Scientist: The target is barrier-to-autointegration factor 1, a small DNA-binding protein, from Rhabditida nematodes.

Its sequence: MSTSVKHREFIGEPMGDKEVTAIAGIGETYGKKLAEKGYDKAYVLLGQFLLLKKDQEIFIDWLKEEVGVSAQHGKNAAACLHEWTEQYM

The starting binder: YSRRRLKREWAQETLEEELEPFEEKLNKLEEAARRAGDDEGNEEDLKKIQEQRPNFPQVVYGFQKVIDKMEEEEEES

The predicted pose of the binder on its target:
């Protein structure tokens, strides 16, 4: 399974103060909706992923319920966040 | 029982399983770098610490924001 440039860029460095849209699978439309709900920074969405016990299926369902993120985009975001935790945590 | 009780249990588990081990790992790396001082072989270890140390407060802050949101939802229900 190939990963996107966005995925590789996100996991290649500390996330810093990056906007939530830096996470693979989270584009401008989904990112705006997440930011409106208070998930405006990548580190906040990571916090949600950790609260959901790094369970990718639960996180994908949560994204779908919150902002209507498609299953594929949700999978991309979950994989991106999971890999980041593997490299830096 | 409420769904919020389960989320609080997950929050405690995340603290114990992810954040505390993360902080401990960073503290041990920092101690190793301090003991090694300016030795030339220490440069790669220091680079790893510099790359990882900023991540901890960001992860903690993000998790705290999520906890705050959970508490706000509690007040509304």
């Amino acid at each position: 399974m190939s990963t996107s440039v966005k995925h590789r860029e996100f996991i290649g460095e500390p996330m810093g103060d990056k906007e939530v849209t830096a996470i693979a699978g989270i584009g401008e439309t989904y990112g705006k909706k997440l930011a409106e709900k208070g998930y405006d920074k990548a580190y906040v969405l990571l916090g949600q992923f950790l609260l959901l016990k790094k369970d990718q299926e639960i996180f994908i369902d949560w994204l779908k319920e919150e902002v209507g993120v498609s299953a594929q985009h949700g999978k991309n975001a979950a994989a991106c966040l999971h890999e980041w935790t593997e490299q830096y945590m | 029982y409420s769904r919020r009780r389960l989320k609080r249990e997950w929050a405690q588990e995340t603290l114990e399983e992810e954040l505390e081990p993360f902080e401990e790992k960073l503290n041990k790396l920092e101690e190793a770098a301090r003991r090694a001082g300016d030795d030339e072989g220490n440069e790669e270890d220091l680079k790893k610490i510099q790359e990882q140390r900023p991540n901890f407060p960001q992860v903690v802050y993000g998790f705290q924001k999520v906890i705050d949101k959970m508490e706000e939802e509690e007040e509304e229900s």

Where do they meet?

Colleague: Two binder helices cover a largely nonpolar patch around the target's Gly47, Leu50, Leu51 and Trp84, bordered by its Lys53, Lys54 and C-terminal residues. All structures and binding effects here, however plausible, are computed rather than measured.

Scientist: Take aspartate in place of the binder's Glu51 and glutamate in place of its Gln52. These second-helix residues graze the target's Pro14 and Gln87, respectively.

Colleague: The pair is predicted to be tolerated, with no real gain, so the starting design remains the incumbent. Asp51 still grazes Pro14, and Glu52 finds no lasting partner. Such faint contacts probably offer little to lose.

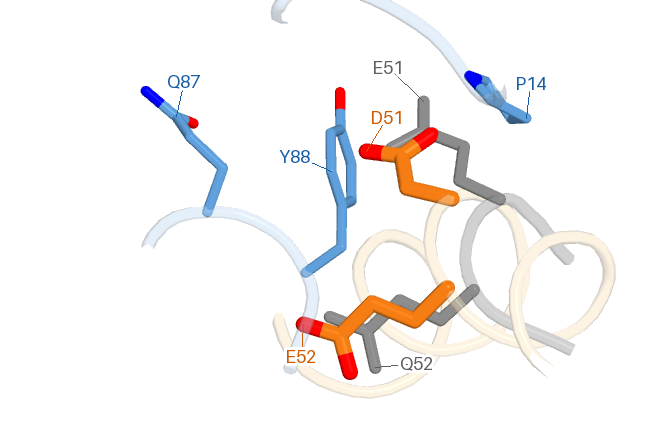
Aspartate in place of Glu51 and glutamate in place of Gln52 near target Pro14, Gln87 and Tyr88, with old side chains gray, new ones orange and target residues blue. Only one of the repeated predictions is pictured each time, with dashes for its possible hydrogen bonds; the description keeps to bonds found in a majority of the models.

Scientist: What about arginine in place of Gln52, that residue skimming the target's Gln87?

Colleague: It comes out ahead in the prediction and becomes the incumbent. Arg52 hydrogen-bonds to the Gln87 backbone and rests against target Tyr88. Its reach apparently outweighs the loss of contacts from binder Trp10 to target Leu51 and binder Asn55 to target Pro14.

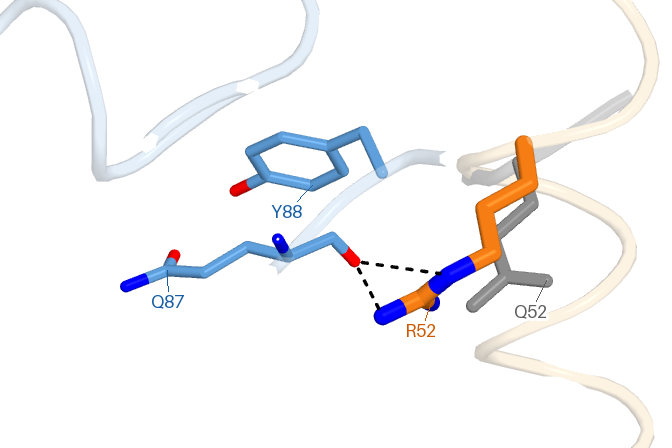
Arginine in place of Gln52, with target Gln87 and Tyr88.

Scientist: And arginine in place of Lys69? Late in the second helix, the lysine hydrogen-bonds to the target's Lys37 backbone and touches its Tyr39.

Colleague: The calculation is indifferent, and Lys69 stays. Arginine keeps those interactions and also leans on Lys37, so either long, positive side chain seems to serve.

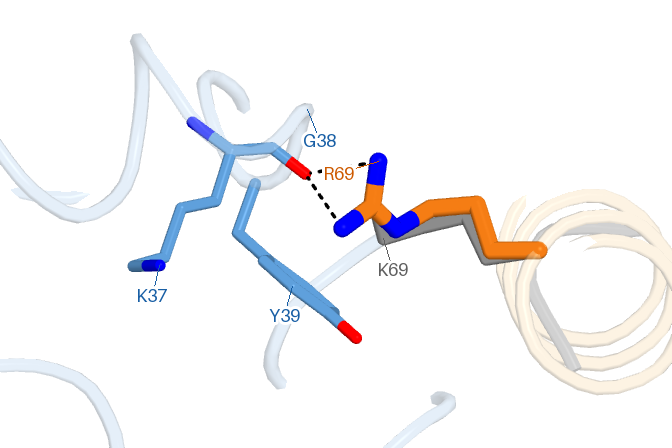
Arginine in place of Lys69, with target Lys37, Gly38 and Tyr39.

Scientist: In the first helix, Glu13 forms a salt bridge with target Lys53, and Phe22 lies against target Tyr88 and Met89. Suppose we have alanine in place of Glu13 and aspartate in place of Phe22.

Colleague: That is predicted to be severely damaging, and the incumbent stands. The variant has no reliable bound arrangement. Losing a charge pair or putting an acid against nonpolar surface could each be responsible.

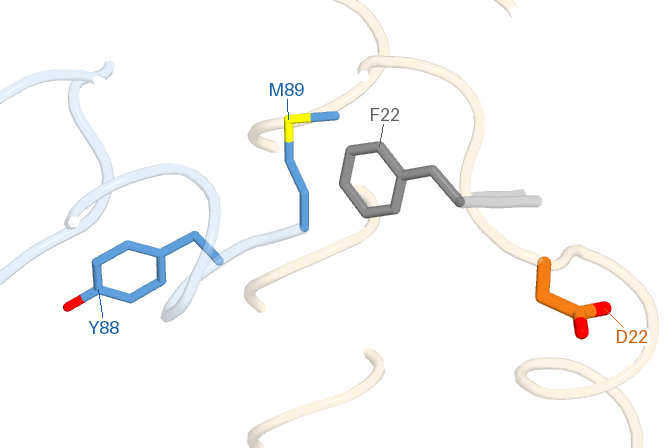
Aspartate in place of Phe22, overlaid on the earlier design's pose, with target Tyr88 and Met89.

Scientist: How about valine in place of Leu19 and aspartate in place of Asn55? The first-helix leucine brushes target Leu50, and the second-helix asparagine sits against target Trp84.

Colleague: The variant underperforms in silico and is dropped. Val19 loses touch with the target. Asp55 contacts Pro14, Trp84 and the Met15 backbone, but binder Gln58 loses its hydrogen bond to the target's Gly16 backbone. That loss may matter, though neither edit can be singled out.

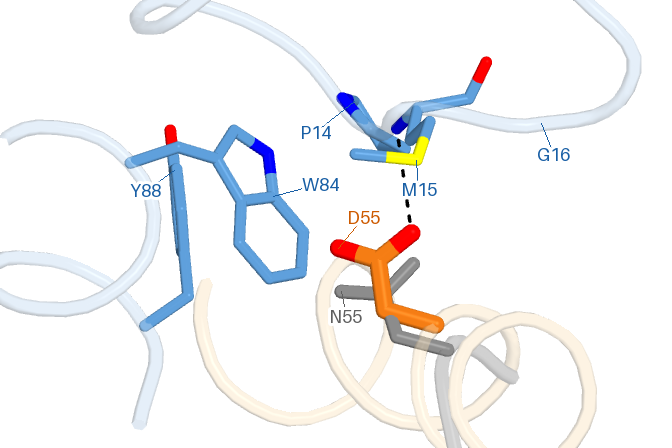
Aspartate in place of Asn55, with target Pro14, Met15, Gly16, Trp84 and Tyr88.

Scientist: Consider glutamate in place of Val66, with arginine in place of Lys69. The second-helix valine nestles against target Gly47, Gln48 and Leu51, while the lysine reaches Lys37 and Tyr39.

Colleague: The calculation strongly disfavors this, so neither is kept. No dependable complex emerges. Since Arg69 alone is neutral, suspicion falls on Glu66, which would push a larger, charged group into a snug spot.

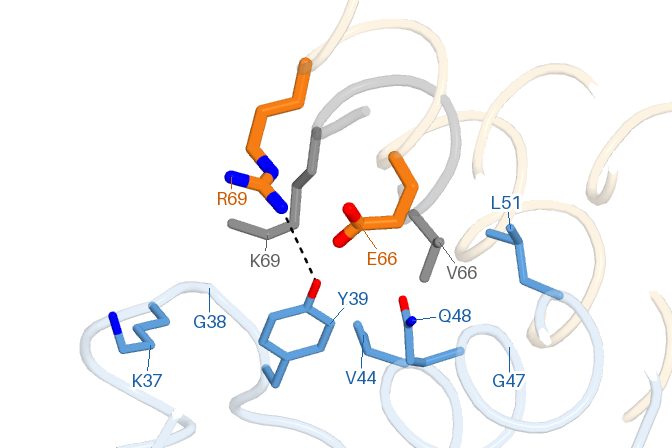
Glutamate in place of Val66 and arginine in place of Lys69, with target residues including Lys37, Tyr39, Gly47, Gln48 and Leu51.

Scientist: What of serine in place of that same Val66, plus methionine in place of Ala11, which skims target Leu51 from the first helix?

Colleague: They draw level in the prediction, leaving the incumbent unchanged. Met11 only skims Leu51 too. Ser66 trades packing for a hydrogen bond to the target's Gln48 backbone, and binder Asn55 gains one to the target's Tyr88 backbone. A small polar residue appears to fit at 66.

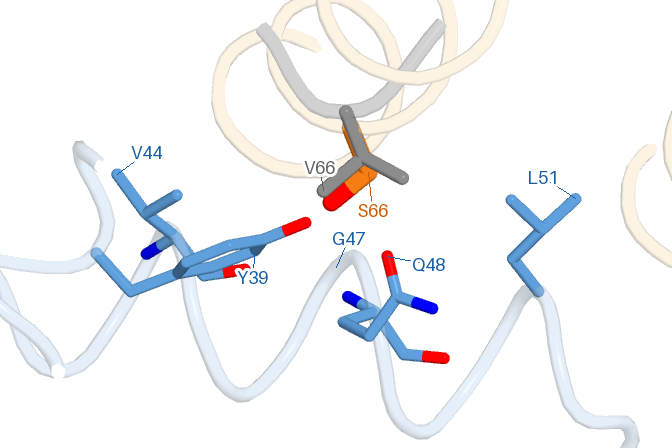
Serine in place of Val66, with target residues including Gly47, Gln48 and Leu51.

Scientist: And tyrosine in place of both Glu13, the partner of target Lys53, and Val66, over target Gly47?

Colleague: By the model, this variant is far less likely to bind, and it is set aside. Its placement on the target is uncertain. A ring may crowd position 66, but the salt bridge is removed too.

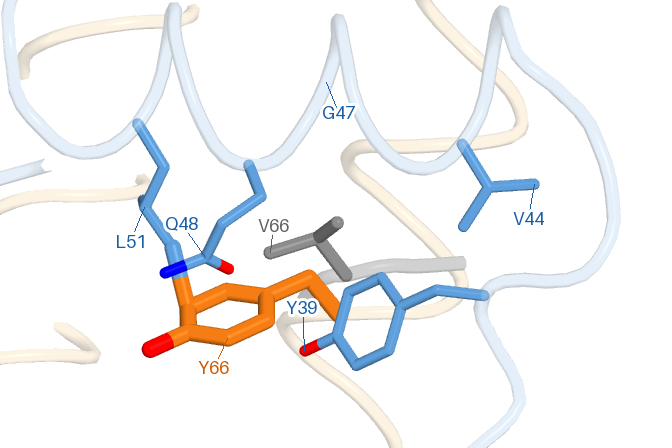
Tyrosine in place of Val66, with target residues including Val44, Gly47, Gln48 and Leu51.

Scientist: Take isoleucine in place of Glu13 alone, again at the salt bridge to target Lys53.

Colleague: It comes out behind in the prediction, so Glu13 stays. Ile13 makes no sustained target contact. This isolated edit suggests the charge pair matters, and its loss may contribute to both earlier setbacks involving position 13.

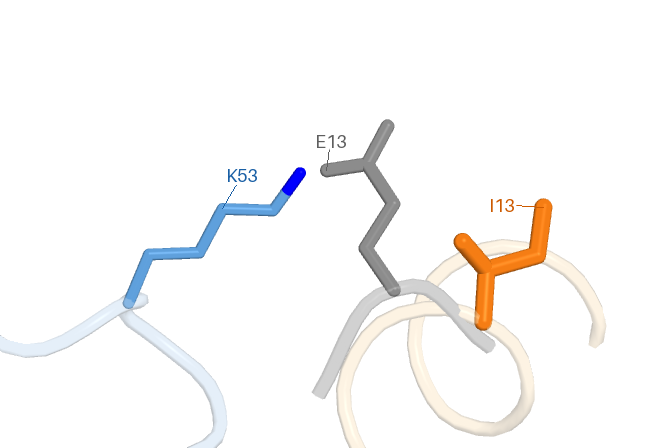
Isoleucine in place of Glu13, with target Lys53.

Scientist: In the second helix, how do leucine in place of Glu51 and tyrosine in place of Gly62 fare? The glutamate grazes target Pro14 and Tyr88, and the glycine lightly meets target Tyr43, Val44 and Gly47.

Colleague: They underperform badly in silico and are discarded. The model cannot place the binder convincingly. Glycine probably lets the helices approach closely where tyrosine would clash, although Leu51 in the binder may share the blame.

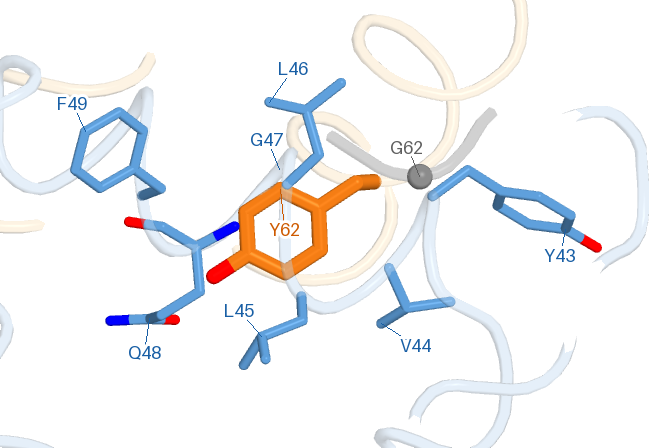
Tyrosine in place of Gly62, overlaid on the earlier design's pose, with target residues including Tyr43, Val44 and Gly47.

Scientist: Suppose we have isoleucine in place of Phe22, which covers target Tyr88 and Met89, and tryptophan in place of Glu51, which brushes target Pro14 and Tyr88.

Colleague: The pair is disfavored by the calculation, and the incumbent holds. Ile22 keeps only Met89. Trp51 settles against Pro14 and Tyr88, and binder Asn55 regains Pro14. The added contacts evidently don't suffice; losing the phenylalanine ring is one possible cause.

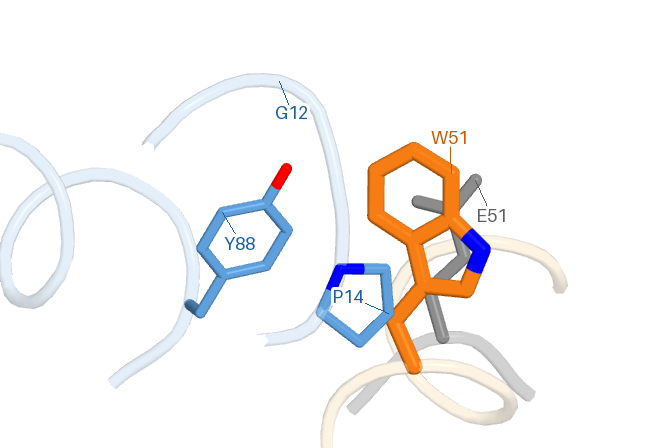
Tryptophan in place of Glu51, with target Gly12, Pro14 and Tyr88.

Scientist: What about leucine in place of Glu18, a first-helix residue that lies against target Lys54 and forms a salt bridge with it?

Colleague: It is predicted to be tolerated without displacing the incumbent. Leu18 touches target Leu50 and Lys54, and binder Asn55 gains a hydrogen bond to the target's Tyr88 backbone. These may compensate for the missing charge pair.

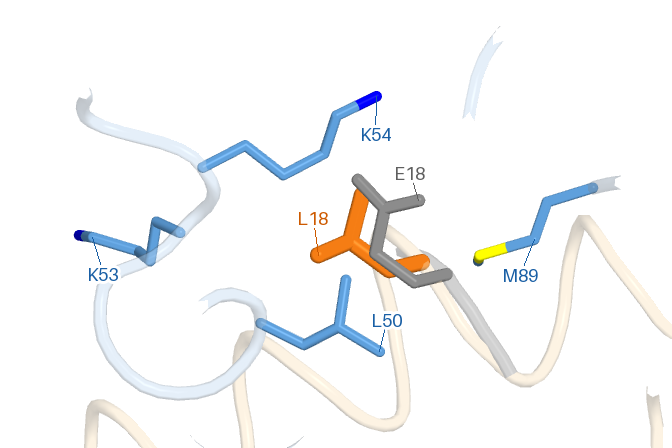
Leucine in place of Glu18, with target Leu50, Lys53, Lys54 and Met89.

Scientist: And histidine in place of Lys48, with aspartate in place of Pro54? Neither old second-helix residue holds a target contact.

Colleague: This variant outperforms in silico, and both edits join the incumbent. His48 meets target Tyr88 and hydrogen-bonds to the Gln87 backbone, a bond Arg52 gives up. Binder Asn55, Val59 and Phe63 gain target Pro14, Leu46 and Leu50, respectively, while Glu18 loses its packing on Lys54. Asp54 makes no steady contact, but removing proline might relax the helix, so either edit could be helping.

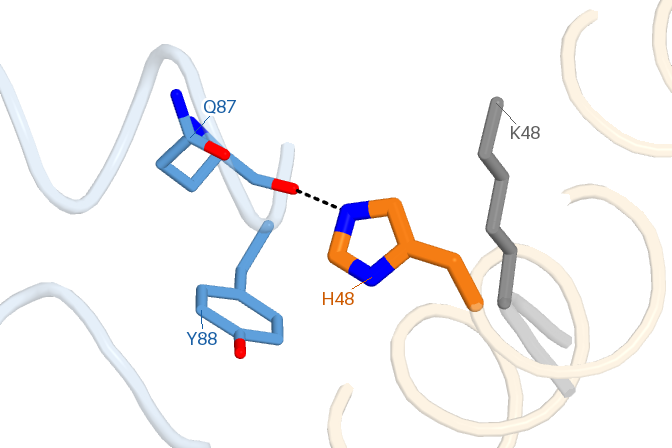
Histidine in place of Lys48, with target Gln87 and Tyr88.

Scientist: Consider isoleucine in place of Thr14 and aspartate in place of Phe22. The first-helix threonine touches target Leu50 and hydrogen-bonds to its backbone; the phenylalanine now rests on target Met89.

Colleague: The variant falls far behind in the prediction and is not retained. Ile14 touches target Leu50, Leu51 and Lys53 but lacks the hydroxyl for that bond, and Asp22 loses contact. Binder Trp10 slips off target Leu52 and Ile58, and Glu13 packs less on Lys53. Both edits could be unsettling the first helix.

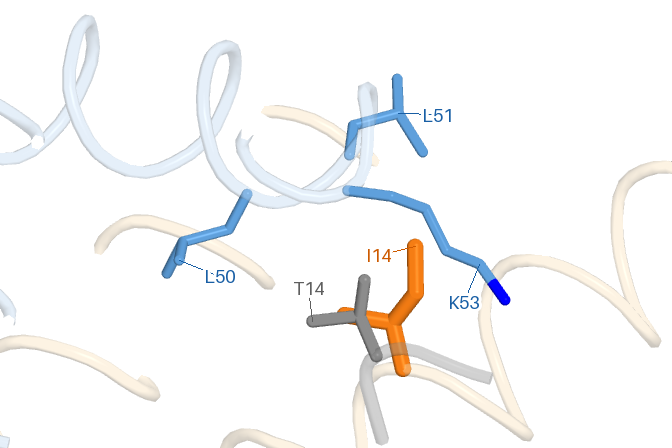
Isoleucine in place of Thr14, with target Leu50, Leu51 and Lys53.

Scientist: How about alanine in place of Asn55, currently against target Pro14 and Trp84?

Colleague: By the model, it is about as likely to bind, so Asn55 remains. Ala55 keeps Trp84. Binder Glu18, Phe22 and Glu51 gain packing while Val59 and Phe63 lose some. The amide seems dispensable, so the earlier Asp55 setback may reflect the added charge or the accompanying Val19.

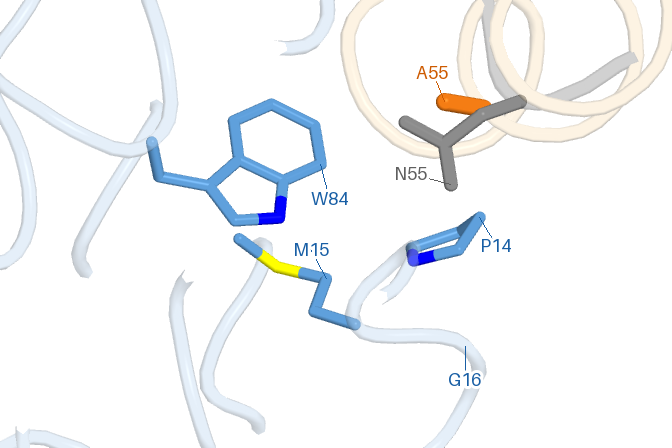
Alanine in place of Asn55, with target Pro14, Met15, Gly16 and Trp84.

Scientist: Take lysine in place of Met70 and alanine in place of Glu75, late in the second helix. The methionine lies on target Leu51, and the glutamate has no regular target partner.

Colleague: The pair is predicted to be advantageous and is carried forward. Lys70 still lies on Leu51, presumably through its nonpolar stem, and Ala75 stays clear of the target. Binder Phe63 loses target Gly47, and Val66 loses Leu51. These contacts don't explain the gain.

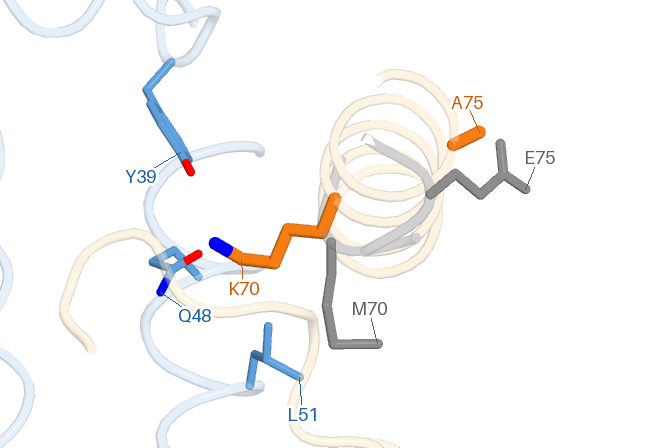
Lysine in place of Met70 and alanine in place of Glu75, with target Tyr39, Gln48 and Leu51.

Scientist: Which design is best overall?

Colleague: That one, carrying His48, Arg52, Asp54, Lys70 and Ala75. It comes out far ahead of the start in the prediction, with a confidently modelled interface.

Its sequence: YSRRRLKREWAQETLEEELEPFEEKLNKLEEAARRAGDDEGNEEDLKHIQERRDNFPQVVYGFQKVIDKKEEEEAES

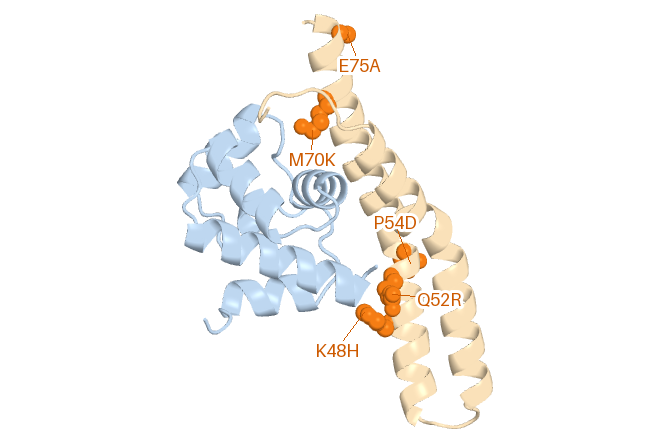
The final complex, with the target pale blue, the binder pale orange and side chains that differ from the start as orange spheres.

Scientist: So what does this target want from a binder?

Colleague: The predictions favor a nonpolar core, with binder Trp10, Phe22, Val59 and Phe63 covering target residues such as Leu52, Met89, Trp84 and Leu50. Around it, they favor an acid at binder position 13 facing target Lys53, and His48 and Arg52 against target Tyr88. Binder Thr14, Gln58 and Lys69 supply hydrogen bonds to the target's backbone. Position 18 accepts glutamate or leucine, 55 asparagine or alanine, and 69 lysine or arginine. Judging from paired edits, positions 62 and 66 are best kept small, and the things to avoid are bulk at either, an acid at 22 or 66, and perhaps losing the hydroxyl at 14.